# Tuning a minibinder against a Synechococcus esterase-family protein

The target is an esterase/lipase/thioesterase family active site protein from Synechococcus sp.

Target sequence: MLDFLSDGLTHQGWRVVRFEFPYMARQSSTGRRTFPDKLSVLLDAYRSVVEVLNKDIQQPLLIGGKSMGGRIASLLANSLYNDDLIQGVVCLGYPFHPLKKPDQLRTEHLGSFSAPMLIVQGERDPMGGREEVDNYVLSDQIQIRWISDGDHSFSPRKRSGFTVKQNLDQAIRCVDVFMNDVCNR

Starting minibinder sequence: MYRIIFRLGDLIIEVLTTSKKAAKDVSKALFKRGAELLEVSKREDLPESTNDRYTVMAGASRFLR

In silico complex, binder last:
Amino acid sequence: MLDFLSDGLTHQGWRVVRFEFPYMARQSSTGRRTFPDKLSVLLDAYRSVVEVLNKDIQQPLLIGGKSMGGRIASLLANSLYNDDLIQGVVCLGYPFHPLKKPDQLRTEHLGSFSAPMLIVQGERDPMGGREEVDNYVLSDQIQIRWISDGDHSFSPRKRSGFTVKQNLDQAIRCVDVFMNDVCNR
Amino acid sequence: MYRIIFRLGDLIIEVLTTSKKAAKDVSKALFKRGAELLEVSKREDLPESTNDRYTVMAGASRFLR
Repeated sequence: MLDFLSDGLTHQGWRVVRFEFPYMARQSSTGRRTFPDKLSVLLDAYRSVVEVLNKDIQQPLLIGGKSMGGRIASLLANSLYNDDLIQGVVCLGYPFHPLKKPDQLRTEHLGSFSAPMLIVQGERDPMGGREEVDNYVLSDQIQIRWISDGDHSFSPRKRSGFTVKQNLDQAIRCVDVFMNDVCNR
Repeated sequence: MYRIIFRLGDLIIEVLTTSKKAAKDVSKALFKRGAELLEVSKREDLPESTNDRYTVMAGASRFLR
């Protein structure tokens, strides 16, 4: 999914920068750390890359990612936006809650959001589907675009009449429109 | 399309762009910070952009494997 969207956005003329979080390099040689420790490391790594891109490349920046990467971006968003370091946030498949734990919401910081944000979400995403998310109270800065019959990877069921390619192409269009809108303000 | 991968400390960073100038500018910035070049590739099937509009950045779990 993220490879396909990165290529699609590059084809639209965007410069796309991705980075591997540090714990991925360590997993080949050591076990994983606990989730809270990984969260703080993820936040620090993300902020470090933002700093490099802002100071050395001197172009406006949009941040985001898929699932965890998008959640990390959203946690940094208000601080970075208020410091004029980013223009907006894009999340592909926001993990609103853990699998099978719909009451453990990851939305507290989304209630009062200062940065423009796009969430591109599969209608049947098990971490936050349309029926659940339509009931959430989110900042008016956050736009949600639903991917037809899509799961957490935007994959539709065979009987839906939609294809994976159609859904991924729609996600690229939604992101491109949002980023153009934000950058032309 | 230009694809360039760097190591910067504990981080692995990938840059994708259709602009030769953008590819060179990013490379200079990362080298100034002490980055190590890991990979360069080029595809010629896309029009070169005169201007990258903006940079979009994403955290990824893994893209070298």

Every structure and outcome described here comes from computation, and none has been measured.

## The binder's fourth strand and its helix

The first design carries Y54E, in the binder's fourth strand, and predicted affinity is about unchanged. The tyrosine lies against target W14, P60 and C183 and hydrogen bonds with the backbones of R15 and C183, whereas glutamate only grazes R15 and P60. The contacts do not explain why this loss costs so little. The starting sequence remains the baseline, the design on which the next mutation is built and against which it is judged.

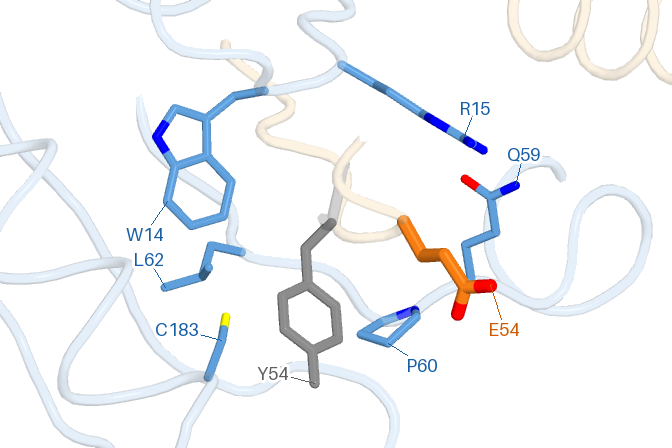
Binder mutation Y54E, with the old side chain in gray, the new one in orange, and target residues including W14, R15, P60 and C183 in blue. Dashes in these pictures mark polar contacts in a single prediction; the text counts only contacts that most of the models share.

A58M, further along the strand, also leaves predicted affinity level. Methionine keeps alanine's backbone hydrogen bonds to target V17 and F19 and reaches L2, G64 and G65. The added contact brings no clear benefit, so alanine stays.

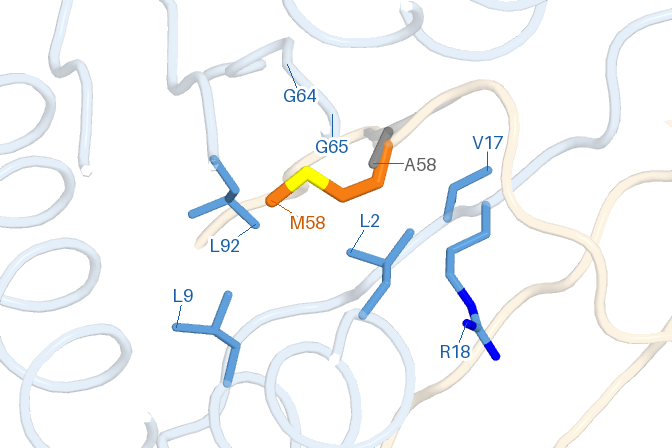
A58M with target L2, V17, G64 and G65.

With L30F, in the binder's helix, predicted affinity rises sharply. Both side chains rest on target V52, and the larger ring may cover this hydrophobic spot better. Elsewhere, binder L11 gains target A45 and the backbone of binder N51 bonds to target R15, while some contacts with target E20 disappear.

The fourth strand also changes register, meaning that its residues trade partners along the target. Binder T55 now pairs with target R15 and V17, as V56 did before, and binder V56 takes over from M57 against target F19, Y46 and V49. The gain may owe as much to this rearrangement as to the ring itself. L30F becomes part of the baseline.

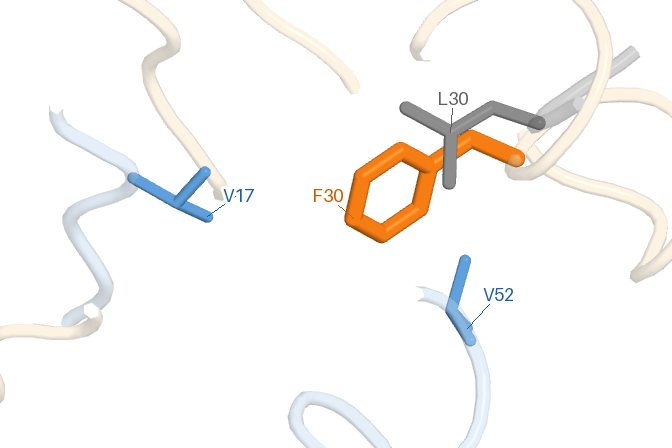
L30F with target V17 and V52.

Back in the fourth strand, T55N is predicted to impair binding. Threonine pairs its backbone with target R15 and V17 and touches V16 and L62. Asparagine pairs with target P60 and L62 instead, though it still bonds to R15, and binder Y54 returns to target W14 as the binder moves. This resembles the starting register, suggesting that threonine, whose branched side chain favors strands, helps hold the newer one. T55 is retained.

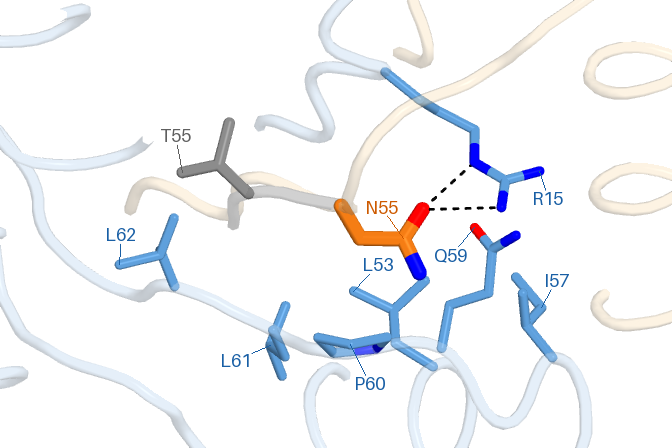
T55N with target R15, P60 and L62.

## The second strand and the loop before it

The loop mutation D10Y makes little difference to predicted affinity. Aspartate sits against target P22, while tyrosine only brushes P22 and A25. The ring appears to find nowhere to bury itself, and the baseline stands.

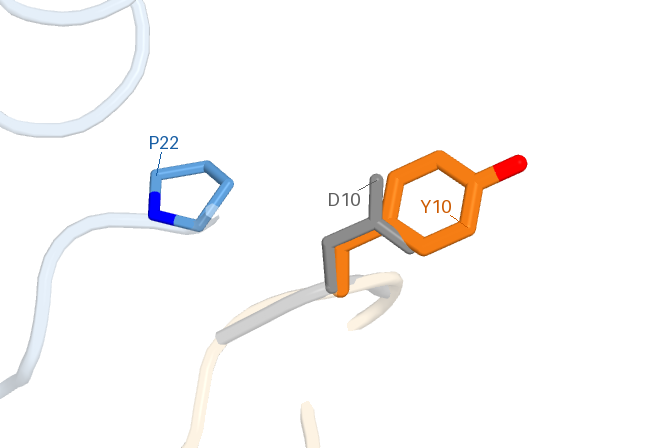
D10Y with target P22.

Predicted affinity also holds steady with E14L, in the second strand. Leucine gives up the salt bridge to target R18 but preserves both the backbone hydrogen bonding and the side-chain contact with it. Pairing the strands probably matters more here than pairing the charges. The mutation is not adopted.

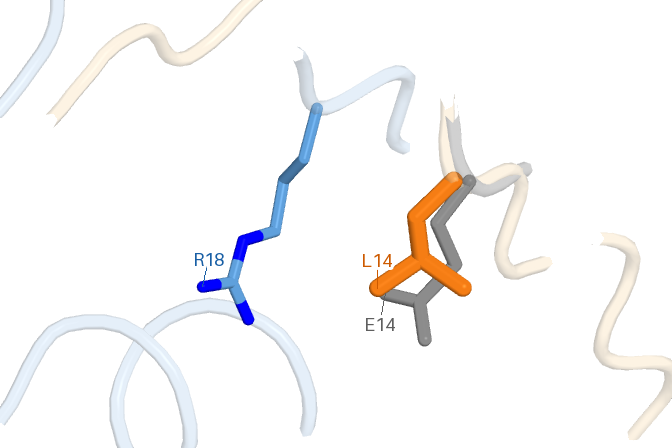
E14L with target R18.

L11V, on the same strand, makes predicted affinity fall steeply. Leucine spans target P22 and A45, whereas the shorter valine touches F19 and P22 and misses A45. More distant contacts with target H11 and R15 are lost too. Leucine's reach seems important, so even a swap between similar hydrophobic residues can be costly. The baseline keeps L11.

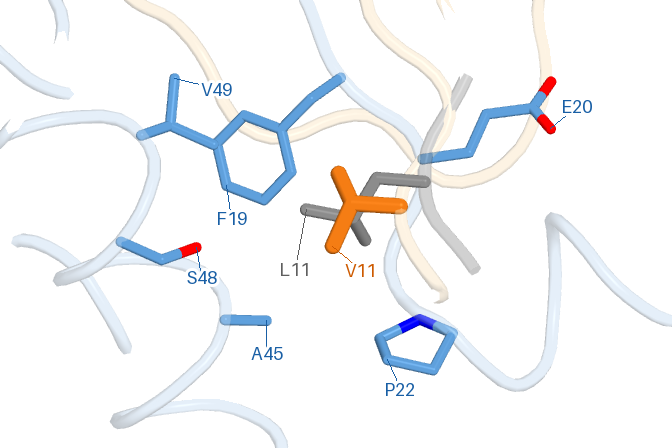
L11V with target F19, P22 and A45.

## Loops near target residues 10 to 15

N51H, in the loop before the fourth strand, has no clear effect on predicted affinity. Like asparagine, histidine meets target G13 and W14 and bonds through its backbone to R15. It adds a hydrogen bond to the backbone of target Q12, which may do little more than replace a bond to water. Asparagine stays.

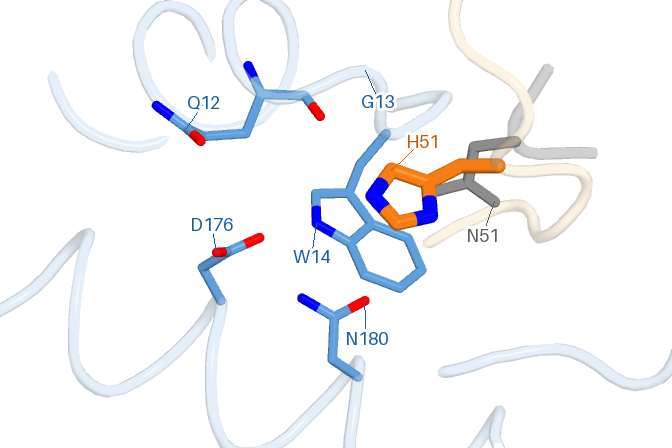
N51H with target Q12, G13 and W14.

Predicted affinity falls with T18Q, in the loop after the second strand. Threonine skims target T10, and the longer glutamine makes only faint contact with T10, H11 and G13. The binder settles differently, gaining some contacts but losing those from its E44 to target H11 and its S49 to target G13. The harm may come from that displacement, and the design is set aside.

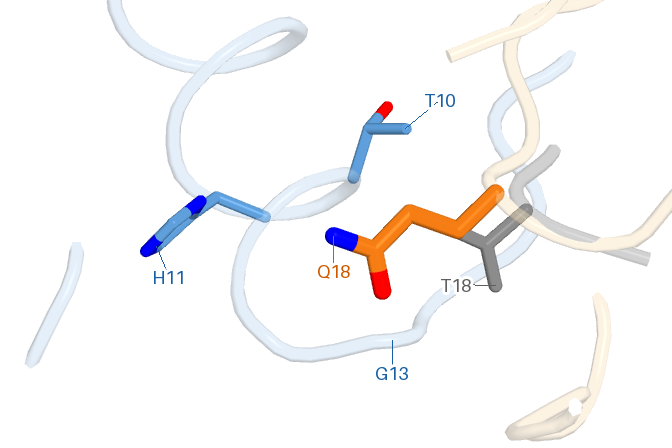
T18Q with target T10, H11 and G13.

## Side chains along the fourth strand

V56K is predicted to impair binding severely. Valine nestles among target F19, Y46 and V49, with its backbone bonded to Y46, L62 and G64. Lysine holds no consistent contact with the target, and the binder is repositioned. The likely cause is the cost of putting a charge in a hydrophobic pocket, away from water. V56 stays.

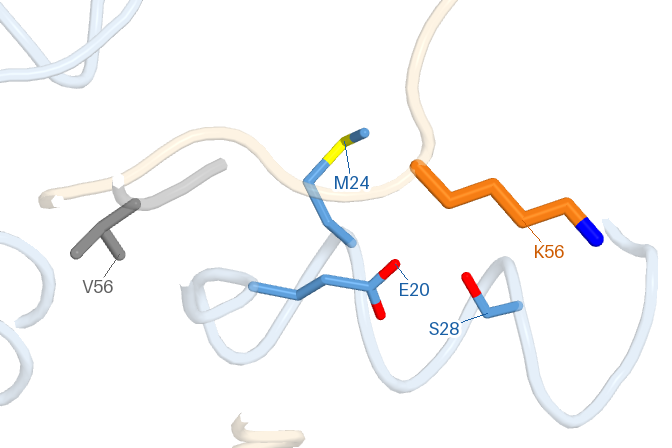
V56K with target E20, M24 and S28, the old binder superimposed on the new pose.

Y54D brings a large fall in predicted affinity. In this baseline, tyrosine lies against target R15, L53 and I57 and pairs with the backbone of L62. Aspartate, which is short, charged and a poor strand former, hardly reaches R15 and Q59.

Y54E was tolerated earlier, but in the starting register, where the tyrosine faced target W14. The ring may matter more in its new surroundings, although glutamate and aspartate could also differ in their own right. Tyrosine is retained.

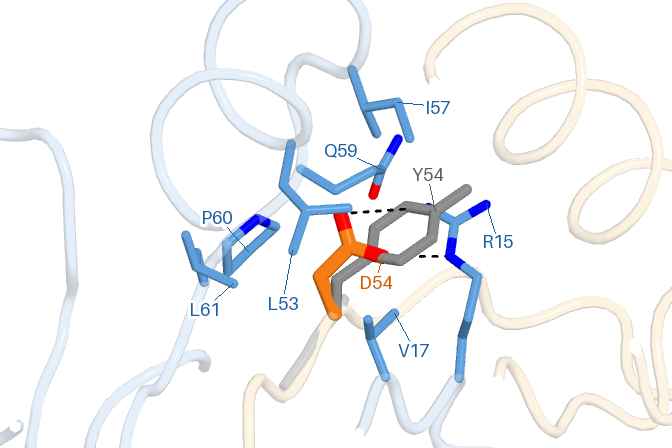
Y54D with target R15, L53, I57 and Q59.

With M57Y, predicted affinity stays much the same. Both residues pair with the backbones of target V17 and F19 and touch G64 and G65, while tyrosine exchanges L2 and L92 for L9 and V90. This site apparently accepts more than one bulky, largely nonpolar shape. The baseline keeps methionine.

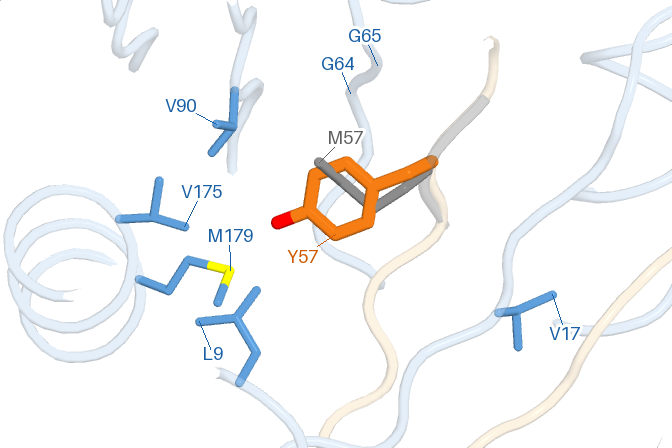
M57Y with target L9, V17, G64, G65 and V90.

## The first and second strands

L8F, in the binder's first strand, is predicted to improve binding. Leucine scarcely reaches target V52, whereas phenylalanine sits against both S48 and V52. Binder L11 also gains target F19, binder V26 gains target L53, and binder R53 bonds to target N184, though binder A29 loses target I57. The ring plausibly fills a gap over the same target helix that binder F30 contacts. The baseline now carries L8F/L30F.

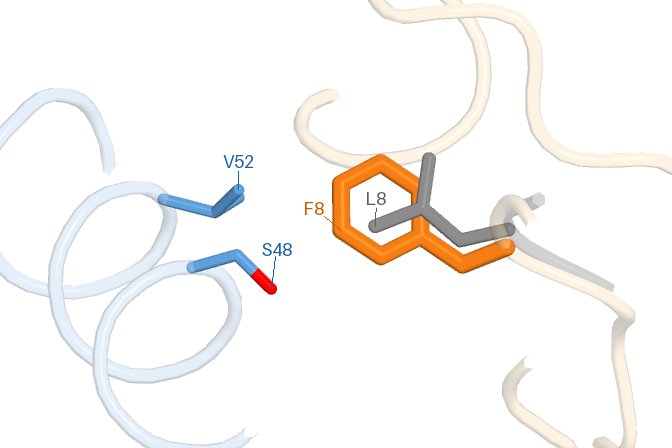
L8F with target S48 and V52.

I13V, in the second strand, leaves predicted affinity about where it was. Isoleucine lightly touches target V17, R18, F19 and V49, and valine makes firmer contact with F19. Both are branched, hydrophobic strand formers, which may make them interchangeable here. I13 stays.

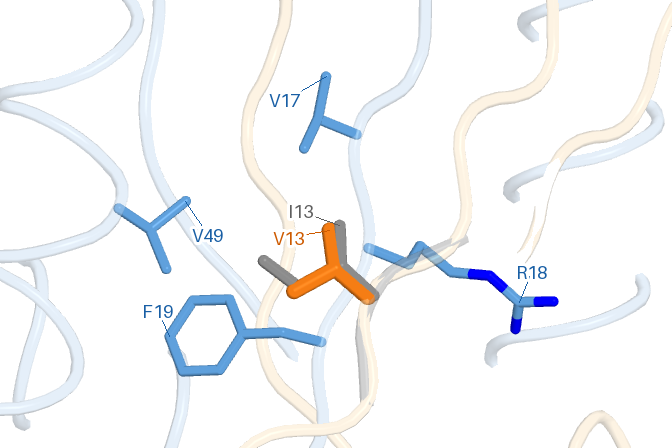
I13V with target V17, R18, F19 and V49.

## Outer loops and the binder's tail

For the loop mutation L46E, predicted affinity falls. Leucine leans on target H11, and glutamate keeps that contact and adds a hydrogen bond, but binder E44 no longer lies against the histidine. The two glutamates may repel each other or compete for one partner, outweighing the new bond. Leucine is retained.

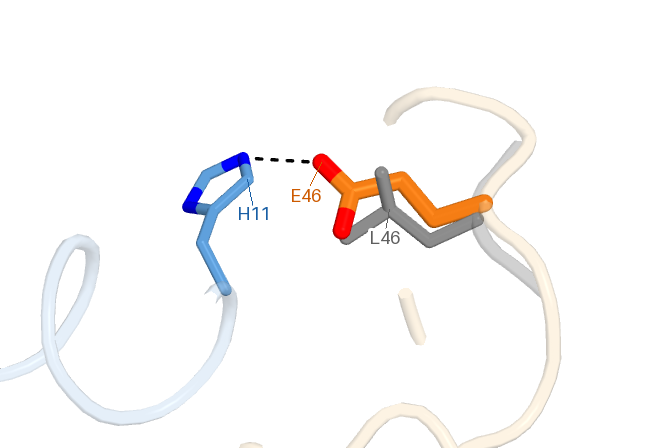
L46E with target H11.

F63Y, in the C-terminal tail, is roughly neutral for predicted binding. Phenylalanine covers target R18, F19 and E20, while tyrosine moves to target D3 and binder L64 picks up target E20. The tail seems able to trade one arrangement for another, and the baseline is unchanged.

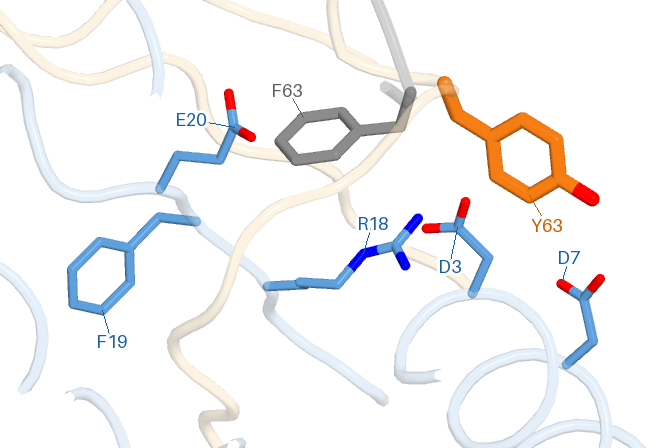
F63Y with target D3, R18, F19 and E20.

Next door, R62Q hardly moves predicted affinity. Arginine has only a glancing contact with target D3, and glutamine is similarly loose beside E20 and M24. Gains and losses elsewhere appear to balance, so the mutation is left out.

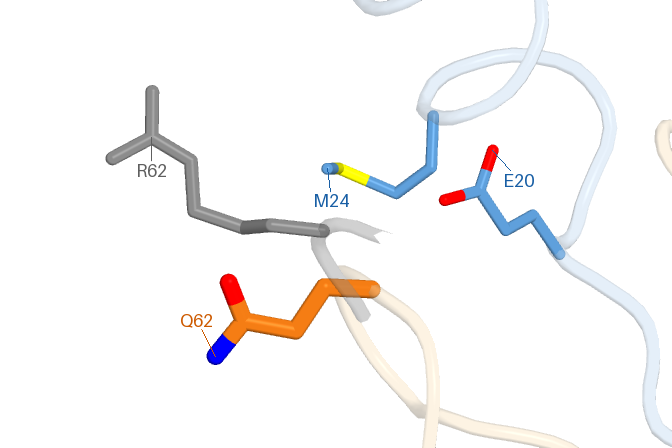
R62Q with target E20 and M24, the old binder superimposed on the new pose.

N51I, in the loop before the fourth strand, gives about the same predicted affinity as the baseline. Isoleucine keeps the contacts with target G13 and W14 and restores a backbone hydrogen bond to R15 that this baseline lacks. Together with N51H, it suggests that the position tolerates quite different side chains. N51 stays.

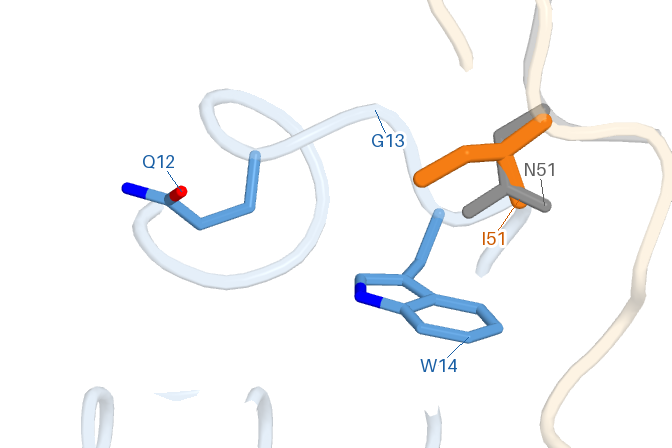
N51I with target Q12, G13 and W14.

## The whole interface

The best design is L8F/L30F, with a confidently modelled interface and a predicted affinity far above that of the starting binder.

Final sequence: MYRIIFRFGDLIIEVLTTSKKAAKDVSKAFFKRGAELLEVSKREDLPESTNDRYTVMAGASRFLR

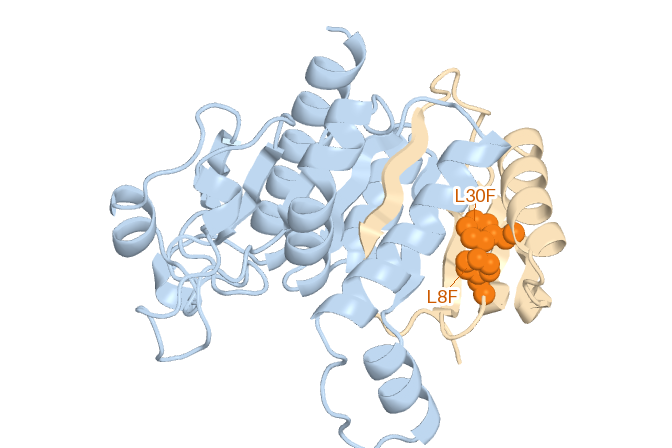
The final complex, with the target in pale blue, the binder in pale orange and the side chains of L8F/L30F as orange spheres.

The predictions favor a binder that pairs its strands with the target's and covers the neighboring helix with hydrophobic side chains. Binder I12, E14 and L16 make backbone hydrogen bonds with target E20, R18 and V16, while the fourth strand pairs with target R15 to F19 on one side and P60 to K66 on the other. Around target S48 and V52, phenylalanine is preferred to leucine at binder positions 8 and 30, with the larger gain at 30.

Among the residues tried, the predictions also favor leucine at binder position 11, long enough to reach target A45, and nonpolar valine at 56, facing target F19, Y46 and V49. In the final register, an aromatic tyrosine at binder position 54 and a branched threonine at 55 are worth keeping. Binder positions 10, 13, 14, 51, 57, 62 and 63 accept the tested replacements without benefit.

The binder changes to avoid are a charge at 56, aspartate at 54, a shorter side chain at 11, asparagine at 55, glutamine at 18 and glutamate at 46. An extra hydrogen bond on an outer loop brings no predicted gain in these designs, whereas aromatic contact near target V52 does.